User: The target is a phosphoesterase from Sporomusaceae: MKKIGVISDTHGRGIMVNQAVKALPDMDLWLHAGDNSQDIRFFEGLTTVPVVAAAGNCDGYHATAKLDEFLTVEGKSIWLTHGHRYEVKYGTRELIEKAHNLAVDIVIYGHSHIPDITWEGDLLVLNPGSAGFPRGNVPTCALLVIDQGKVTAQIIDIR

The starting minibinder is: QRSLRERFADTFARVMREMGEDIITLSDFMADLERSGLYAELEAGLSDEEVVRQWFERKREERRRQ

Computed backbone of the complex, before any changes:
């Protein structure tokens, strides 16, 4: 079993990263879907597990994070992207089409600041919402669990 | 025309799903590809999949020695 913390759209608010780690203290991995990828620095001193980020639209072009990141966890392939290049504020059709073409099991995105858990067949489409600047909701992150081929996700209130 | 990173993204996702290795990123592969000479093997006739698999087995072996 692997437990993955998923966070996005932190926009420089380190206190919200701290709140997310307090809500999810025993993660195997943290994923950050951008805006801003540099905010992974706030995990220093809070956890020793790997922290992986994708670059968002508010990241500078000198950011070390890439626009797309890909990884595998417990046999499941994950596409981590901010989503700003796929019109995700207007719907997830383009993102889902790309995810199917990539044959990934999970796509994680941000940018909309609105949490989303949607299953498209066997594809999980996950947006953790915004930890920094939620839109019409509370600040959130997500818990993603992968256990013997089973994938579950839930949105976590991190007020 | 696709960048080298975009070219490898599809192949990386498929190989990673097949191989089942944990917490290895495309960025790790791309950095090693540029640094390790695996790019020369690609130009010498290995397919994209063969390059990713060869790299992955190297990474898998490195992790087992920890």

Where do they meet?

Reply: The binder's first helix, a loop and the start of its second helix lie against target residues Lys66 to Glu74, reaching across to Leu102, Ala103 and Asp105. All structures and binding changes here are computed predictions, not laboratory measurements.

User: Binder Ser27 hydrogen-bonds to target Glu69 through both backbone and side chain. Would S27Y be a step backward?

Reply: Yes, predicted binding worsens sharply, and the binder has no reliable placement. Tyrosine is probably too bulky to replace serine's short-range bond.

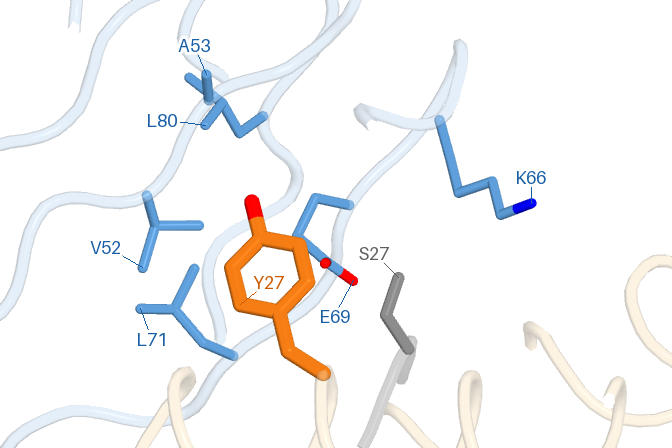
S27Y overlaid on the earlier pose near target Lys66, Glu69 and Leu71, with the old side chain gray, the new one orange and target residues blue. The close-ups each come from a single predicted structure, whose polar contacts are dashed; a bond that most other predictions lack is treated as absent in the text.

User: Binder Leu26 rests on target Phe70, and its backbone bonds to Glu69 and Phe70. After L26R, how well does it bind?

Reply: Probably far less well, with no dependable pose predicted. A charged side chain likely suits this aromatic contact poorly.

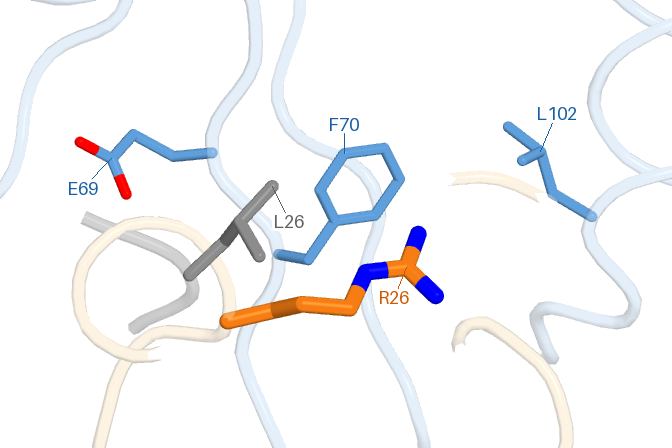
L26R with target Glu69, Phe70 and Leu102.

User: Binder Met16 lies against target Thr72. Evaluate M16Y: better binder, worse binder, or equivalent?

Reply: A much worse binder in the prediction, its position now uncertain. A rigid ring may not fit where flexible methionine does.

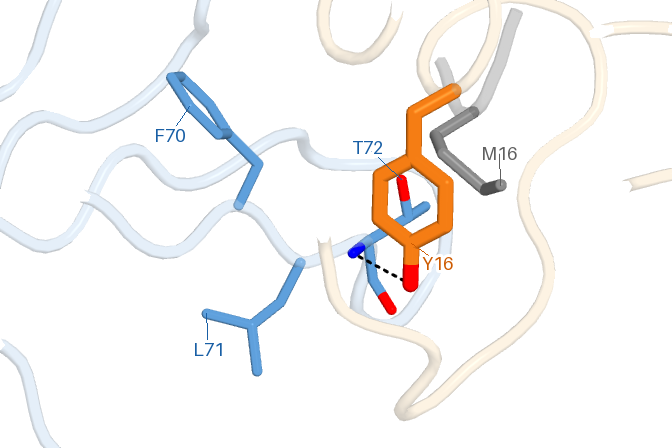
M16Y with target Phe70, Leu71 and Thr72.

User: Binder Arg17 bonds to the target's Ala103 backbone and forms a salt bridge with Asp105. R17Y would impair recognition. True?

Reply: True, predicted recognition is badly impaired, and no clear docking emerges. Tyrosine lacks arginine's charge and multiple hydrogen-bond donors, which plausibly anchor this edge.

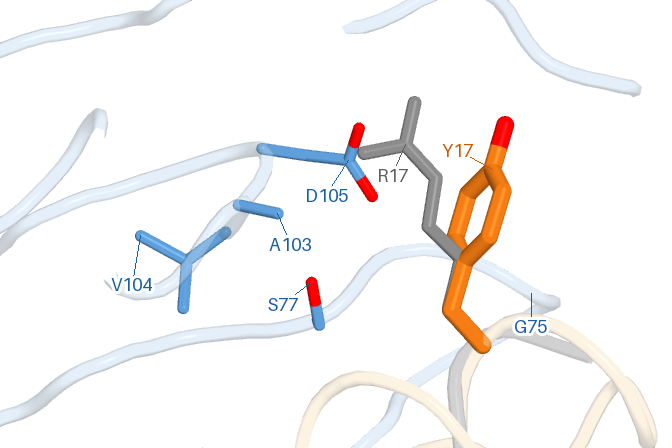
R17Y overlaid on the earlier pose near target Ala103, Val104 and Asp105.

User: Binder Ala9 sits against target Phe70. Is binding lower or higher after A9R?

Reply: Much lower, as modelled, without a trustworthy pose. Arginine probably crowds a hydrophobic spot that accommodates a methyl group.

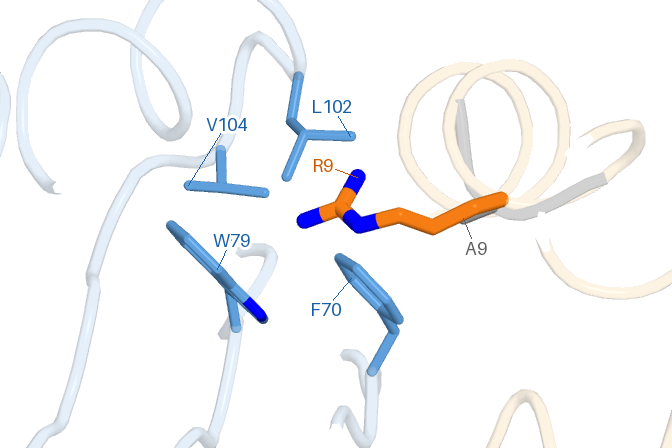
A9R overlaid on the earlier pose near target Phe70, Trp79 and Leu102.

User: Binder Gly20 grazes target Thr72 and Gly75, Glu21 grazes Thr72, and Leu26 holds Glu69 and Phe70. Would G20L/E21Q/L26M be a setback?

Reply: Yes, a large predicted one, leaving the placement unresolved. Losing glycine might strain the loop, or methionine might fit poorly, but the edits cannot be separated. The starting sequence remains the best design so far.

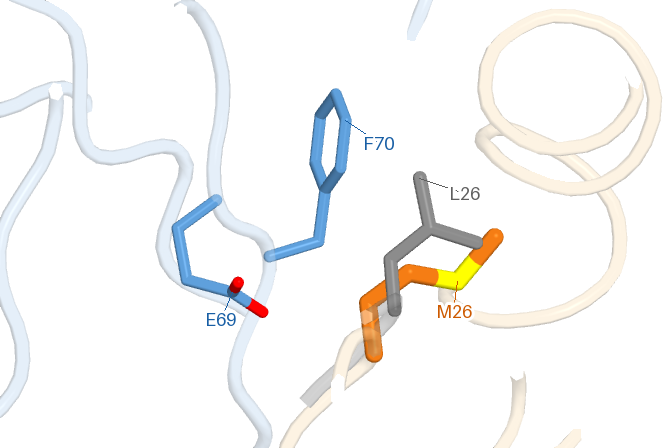
L26M with target Glu69 and Phe70.

User: Binder Arg5 touches target Lys66, bonds to the Asp68 backbone and forms a salt bridge with Glu69. How well does it bind after R5E?

Reply: Probably far better, so this becomes the best design so far. Glu5 still touches Lys66 and bonds to the Leu67 and Asp68 backbones, despite Asp68's like charge. Binder Asp10 gains a salt bridge with target Lys98, while Arg17 loses its own with Asp105. Removing a long, positive side chain from beside Lys66 may be what helps.

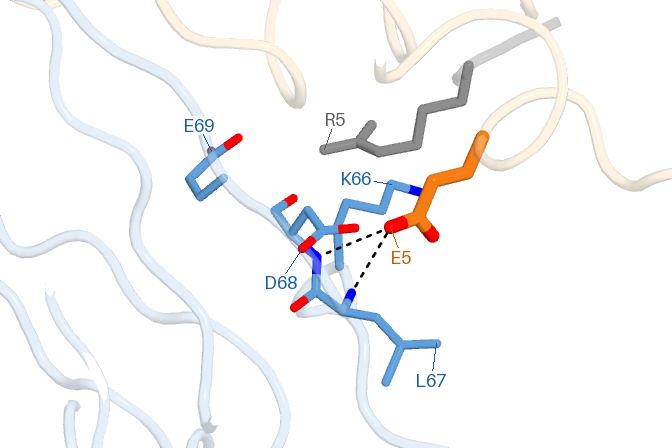
R5E with target Lys66, Leu67, Asp68 and Glu69.

User: Binder Leu26 still lies on target Phe70. Evaluate L26F: better, worse, or equivalent?

Reply: A better binder by prediction, and the edit is kept. Phe26 preserves the backbone bonds and presses on both Phe70 and Lys66, although binder Glu5 and Thr25 each lose a hydrogen bond. The broader ring probably covers this surface more fully.

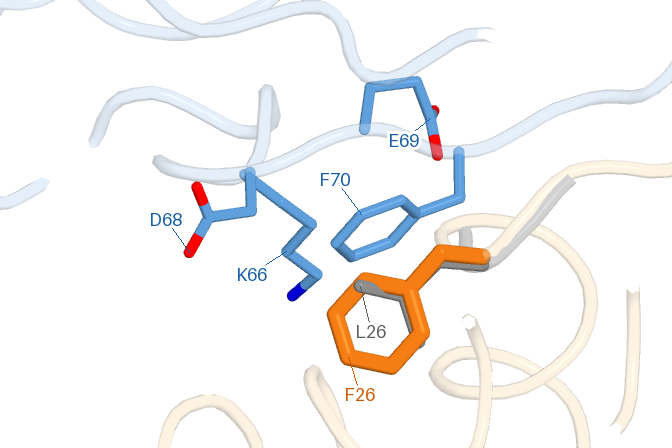
L26F with target Lys66, Asp68, Glu69 and Phe70.

User: Binder Asp22 touches target Val73 and bonds to the Glu74 backbone, Phe26 spans Lys66 and Phe70, and Glu34 brushes Lys66. D22S/F26M/E34K would impair recognition. True?

Reply: True, predicted recognition falls steeply. Ser22 trades its contacts for a backbone bond to target Thr72, and binder Ile23 loses its bond there. Met26 gives up Lys66 and Phe70, and Lys34 makes no lasting contact. The lost ring and shifted loop pairing are both plausible causes, though neither is isolated.

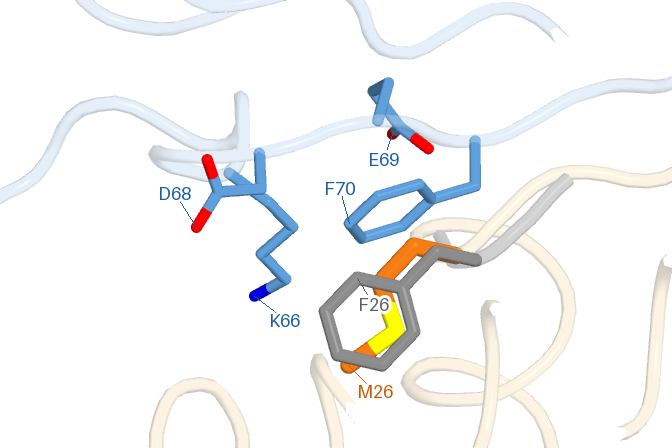
F26M with target Lys66, Asp68, Glu69 and Phe70.

User: Binder Glu21 grazes target Thr72, Asp22 contacts Val73 and Glu74, and Ile23 pairs with Thr72, backbone to backbone. Is binding lower or higher after E21L/D22E/I23L?

Reply: Higher in the prediction, making this the best design so far. Leu21 remains peripheral, Glu22 keeps the same contacts, and Leu23 adds packing against target Leu29. Binder Ala13 meets target Leu102, and Arg17 regains its salt bridge with Asp105. The loop may sit more snugly, but no single edit can take the credit.

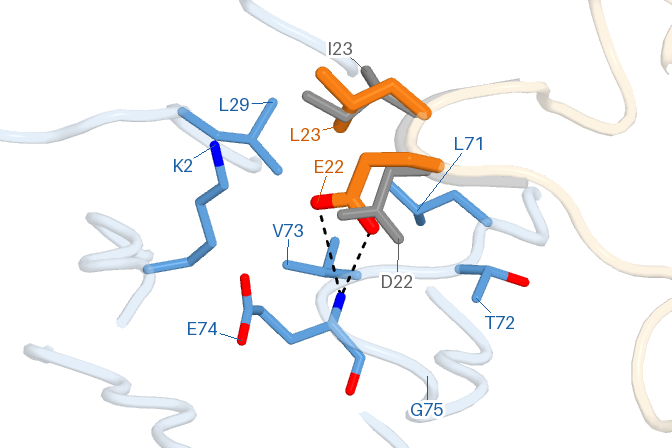
D22E and I23L with target Leu29, Thr72, Val73 and Glu74.

User: Binder Glu34 now forms a salt bridge with target Lys66. Would E34Y be a step backward?

Reply: No, predicted binding more or less stands still, so Glu34 stays. Tyr34 finds no stable contact, but binder Glu5 takes over the salt bridge with Lys66, which may compensate.

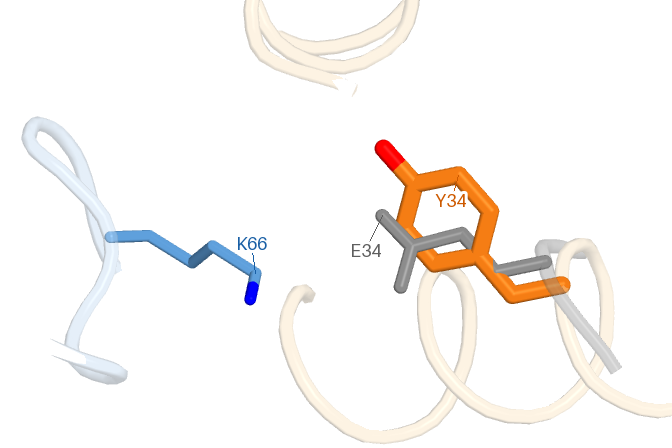
E34Y with target Lys66.

User: Binder Glu5 contacts target Lys66 and the Leu67 backbone, Ala9 skims Asp68 and Phe70, and Met16 nestles against Phe70, Leu71 and Ser77. After E5S/A9R/M16Q, how well does it bind?

Reply: Probably far less well, with no credible pose predicted. A9R is suspect because it was damaging alone, though polar Gln16 or short Ser5 could contribute.

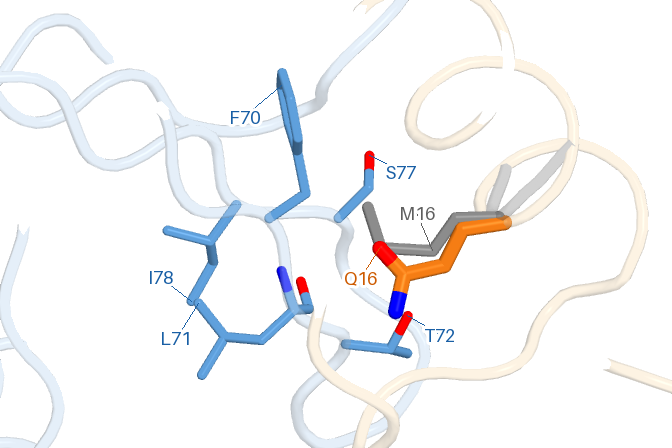
M16Q overlaid on the earlier pose near target Phe70, Leu71 and Ser77.

User: With binder Glu5 on target Lys66 and Leu67, evaluate E5D alone: better, worse, or equivalent?

Reply: Equivalent, as computed, and not carried forward. Asp5 loses the Leu67 backbone bond but forms a salt bridge with Lys66, while binder Phe26 slips off that lysine. These changes may roughly cancel.

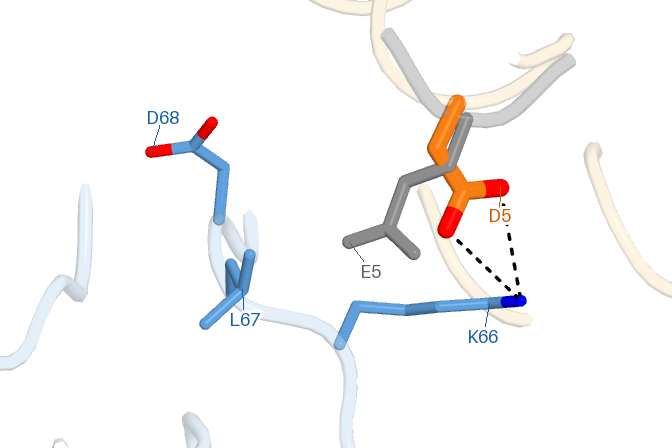
E5D with target Lys66, Leu67 and Asp68.

User: Binder Ile24 only brushes target Phe70, Leu71 and Thr72. I24V would impair recognition. True?

Reply: Not true; predicted recognition stays steady, and Ile24 is retained. Valine skims the same residues, so the missing carbon probably contributes little.

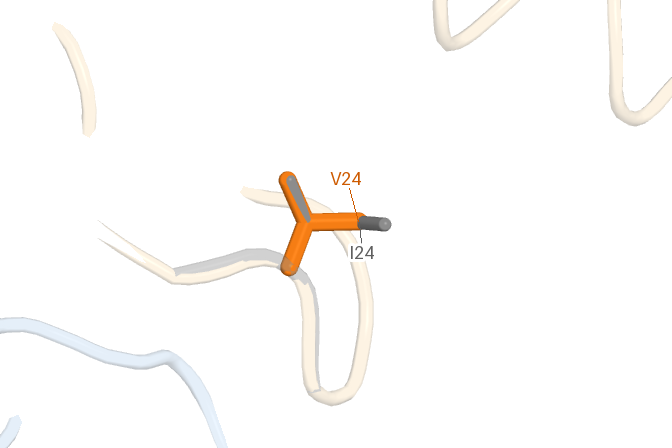
I24V, with no target residue close enough to be drawn.

User: Binder Glu5 leans on target Lys66 and bonds to the Leu67 backbone. Is binding lower or higher after E5Q?

Reply: Neither; it is predicted to be essentially the same, so Glu5 stays. Gln5 keeps both contacts and also rests on Leu67. Since a neutral amide serves equally, the earlier gain probably owes more to removing arginine than to adding negative charge.

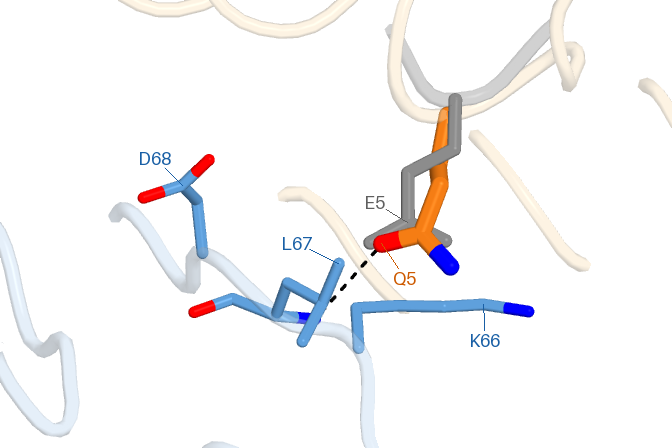
E5Q with target Lys66, Leu67 and Asp68.

User: Binder Arg14 hydrogen-bonds to target Asn101. Would R14M be a step backward?

Reply: No, expected binding hardly moves, and the edit is not adopted. Met14 only grazes Asn101 and Leu102, suggesting that this outlying bond is dispensable.

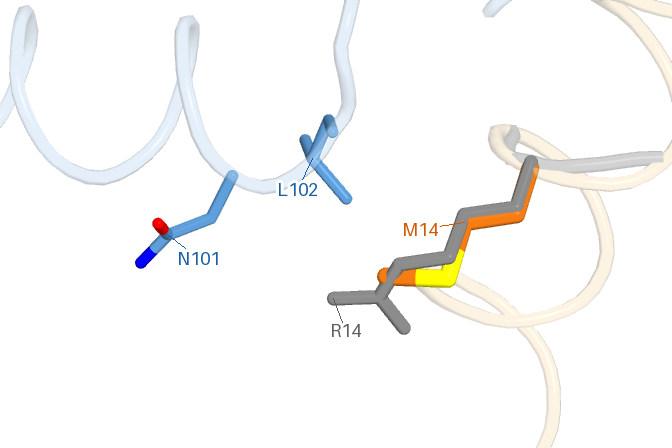
R14M with target Asn101 and Leu102.

User: Which design is best overall?

Reply: The one carrying R5E/E21L/D22E/I23L/L26F, which has a confidently modelled interface and is predicted to bind far better than the start: QRSLEERFADTFARVMREMGLELITFSDFMADLERSGLYAELEAGLSDEEVVRQWFERKREERRRQ

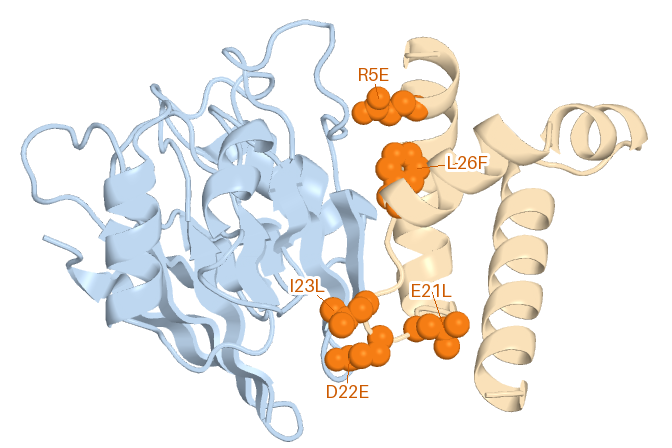
The whole final complex, with the target pale blue, the binder pale orange and side chains that differ from the start as orange spheres.

User: What does this target want from a binder?

Reply: The predictions favor hydrophobic cover over target Phe70, supplied by binder Phe12, Ala13, Met16 and Phe26, with phenylalanine preferred to leucine at 26. Alongside it, the backbones of binder residues 23, 26 and 27 hydrogen-bond to target Thr72, Phe70 and Glu69. The favored loop has Leu21, Glu22 and Leu23, supported only as a set.

Around that core, the predictions favor binder Arg17 facing target Ala103 and Asp105, small residues at 9 and 27, and glutamate, aspartate or glutamine at 5, beside target Lys66. Binder positions 14, 24 and 34 tolerate the replacements tried. They argue against arginine at binder positions 5, 9 and 26, and against tyrosine at 16, 17 and 27.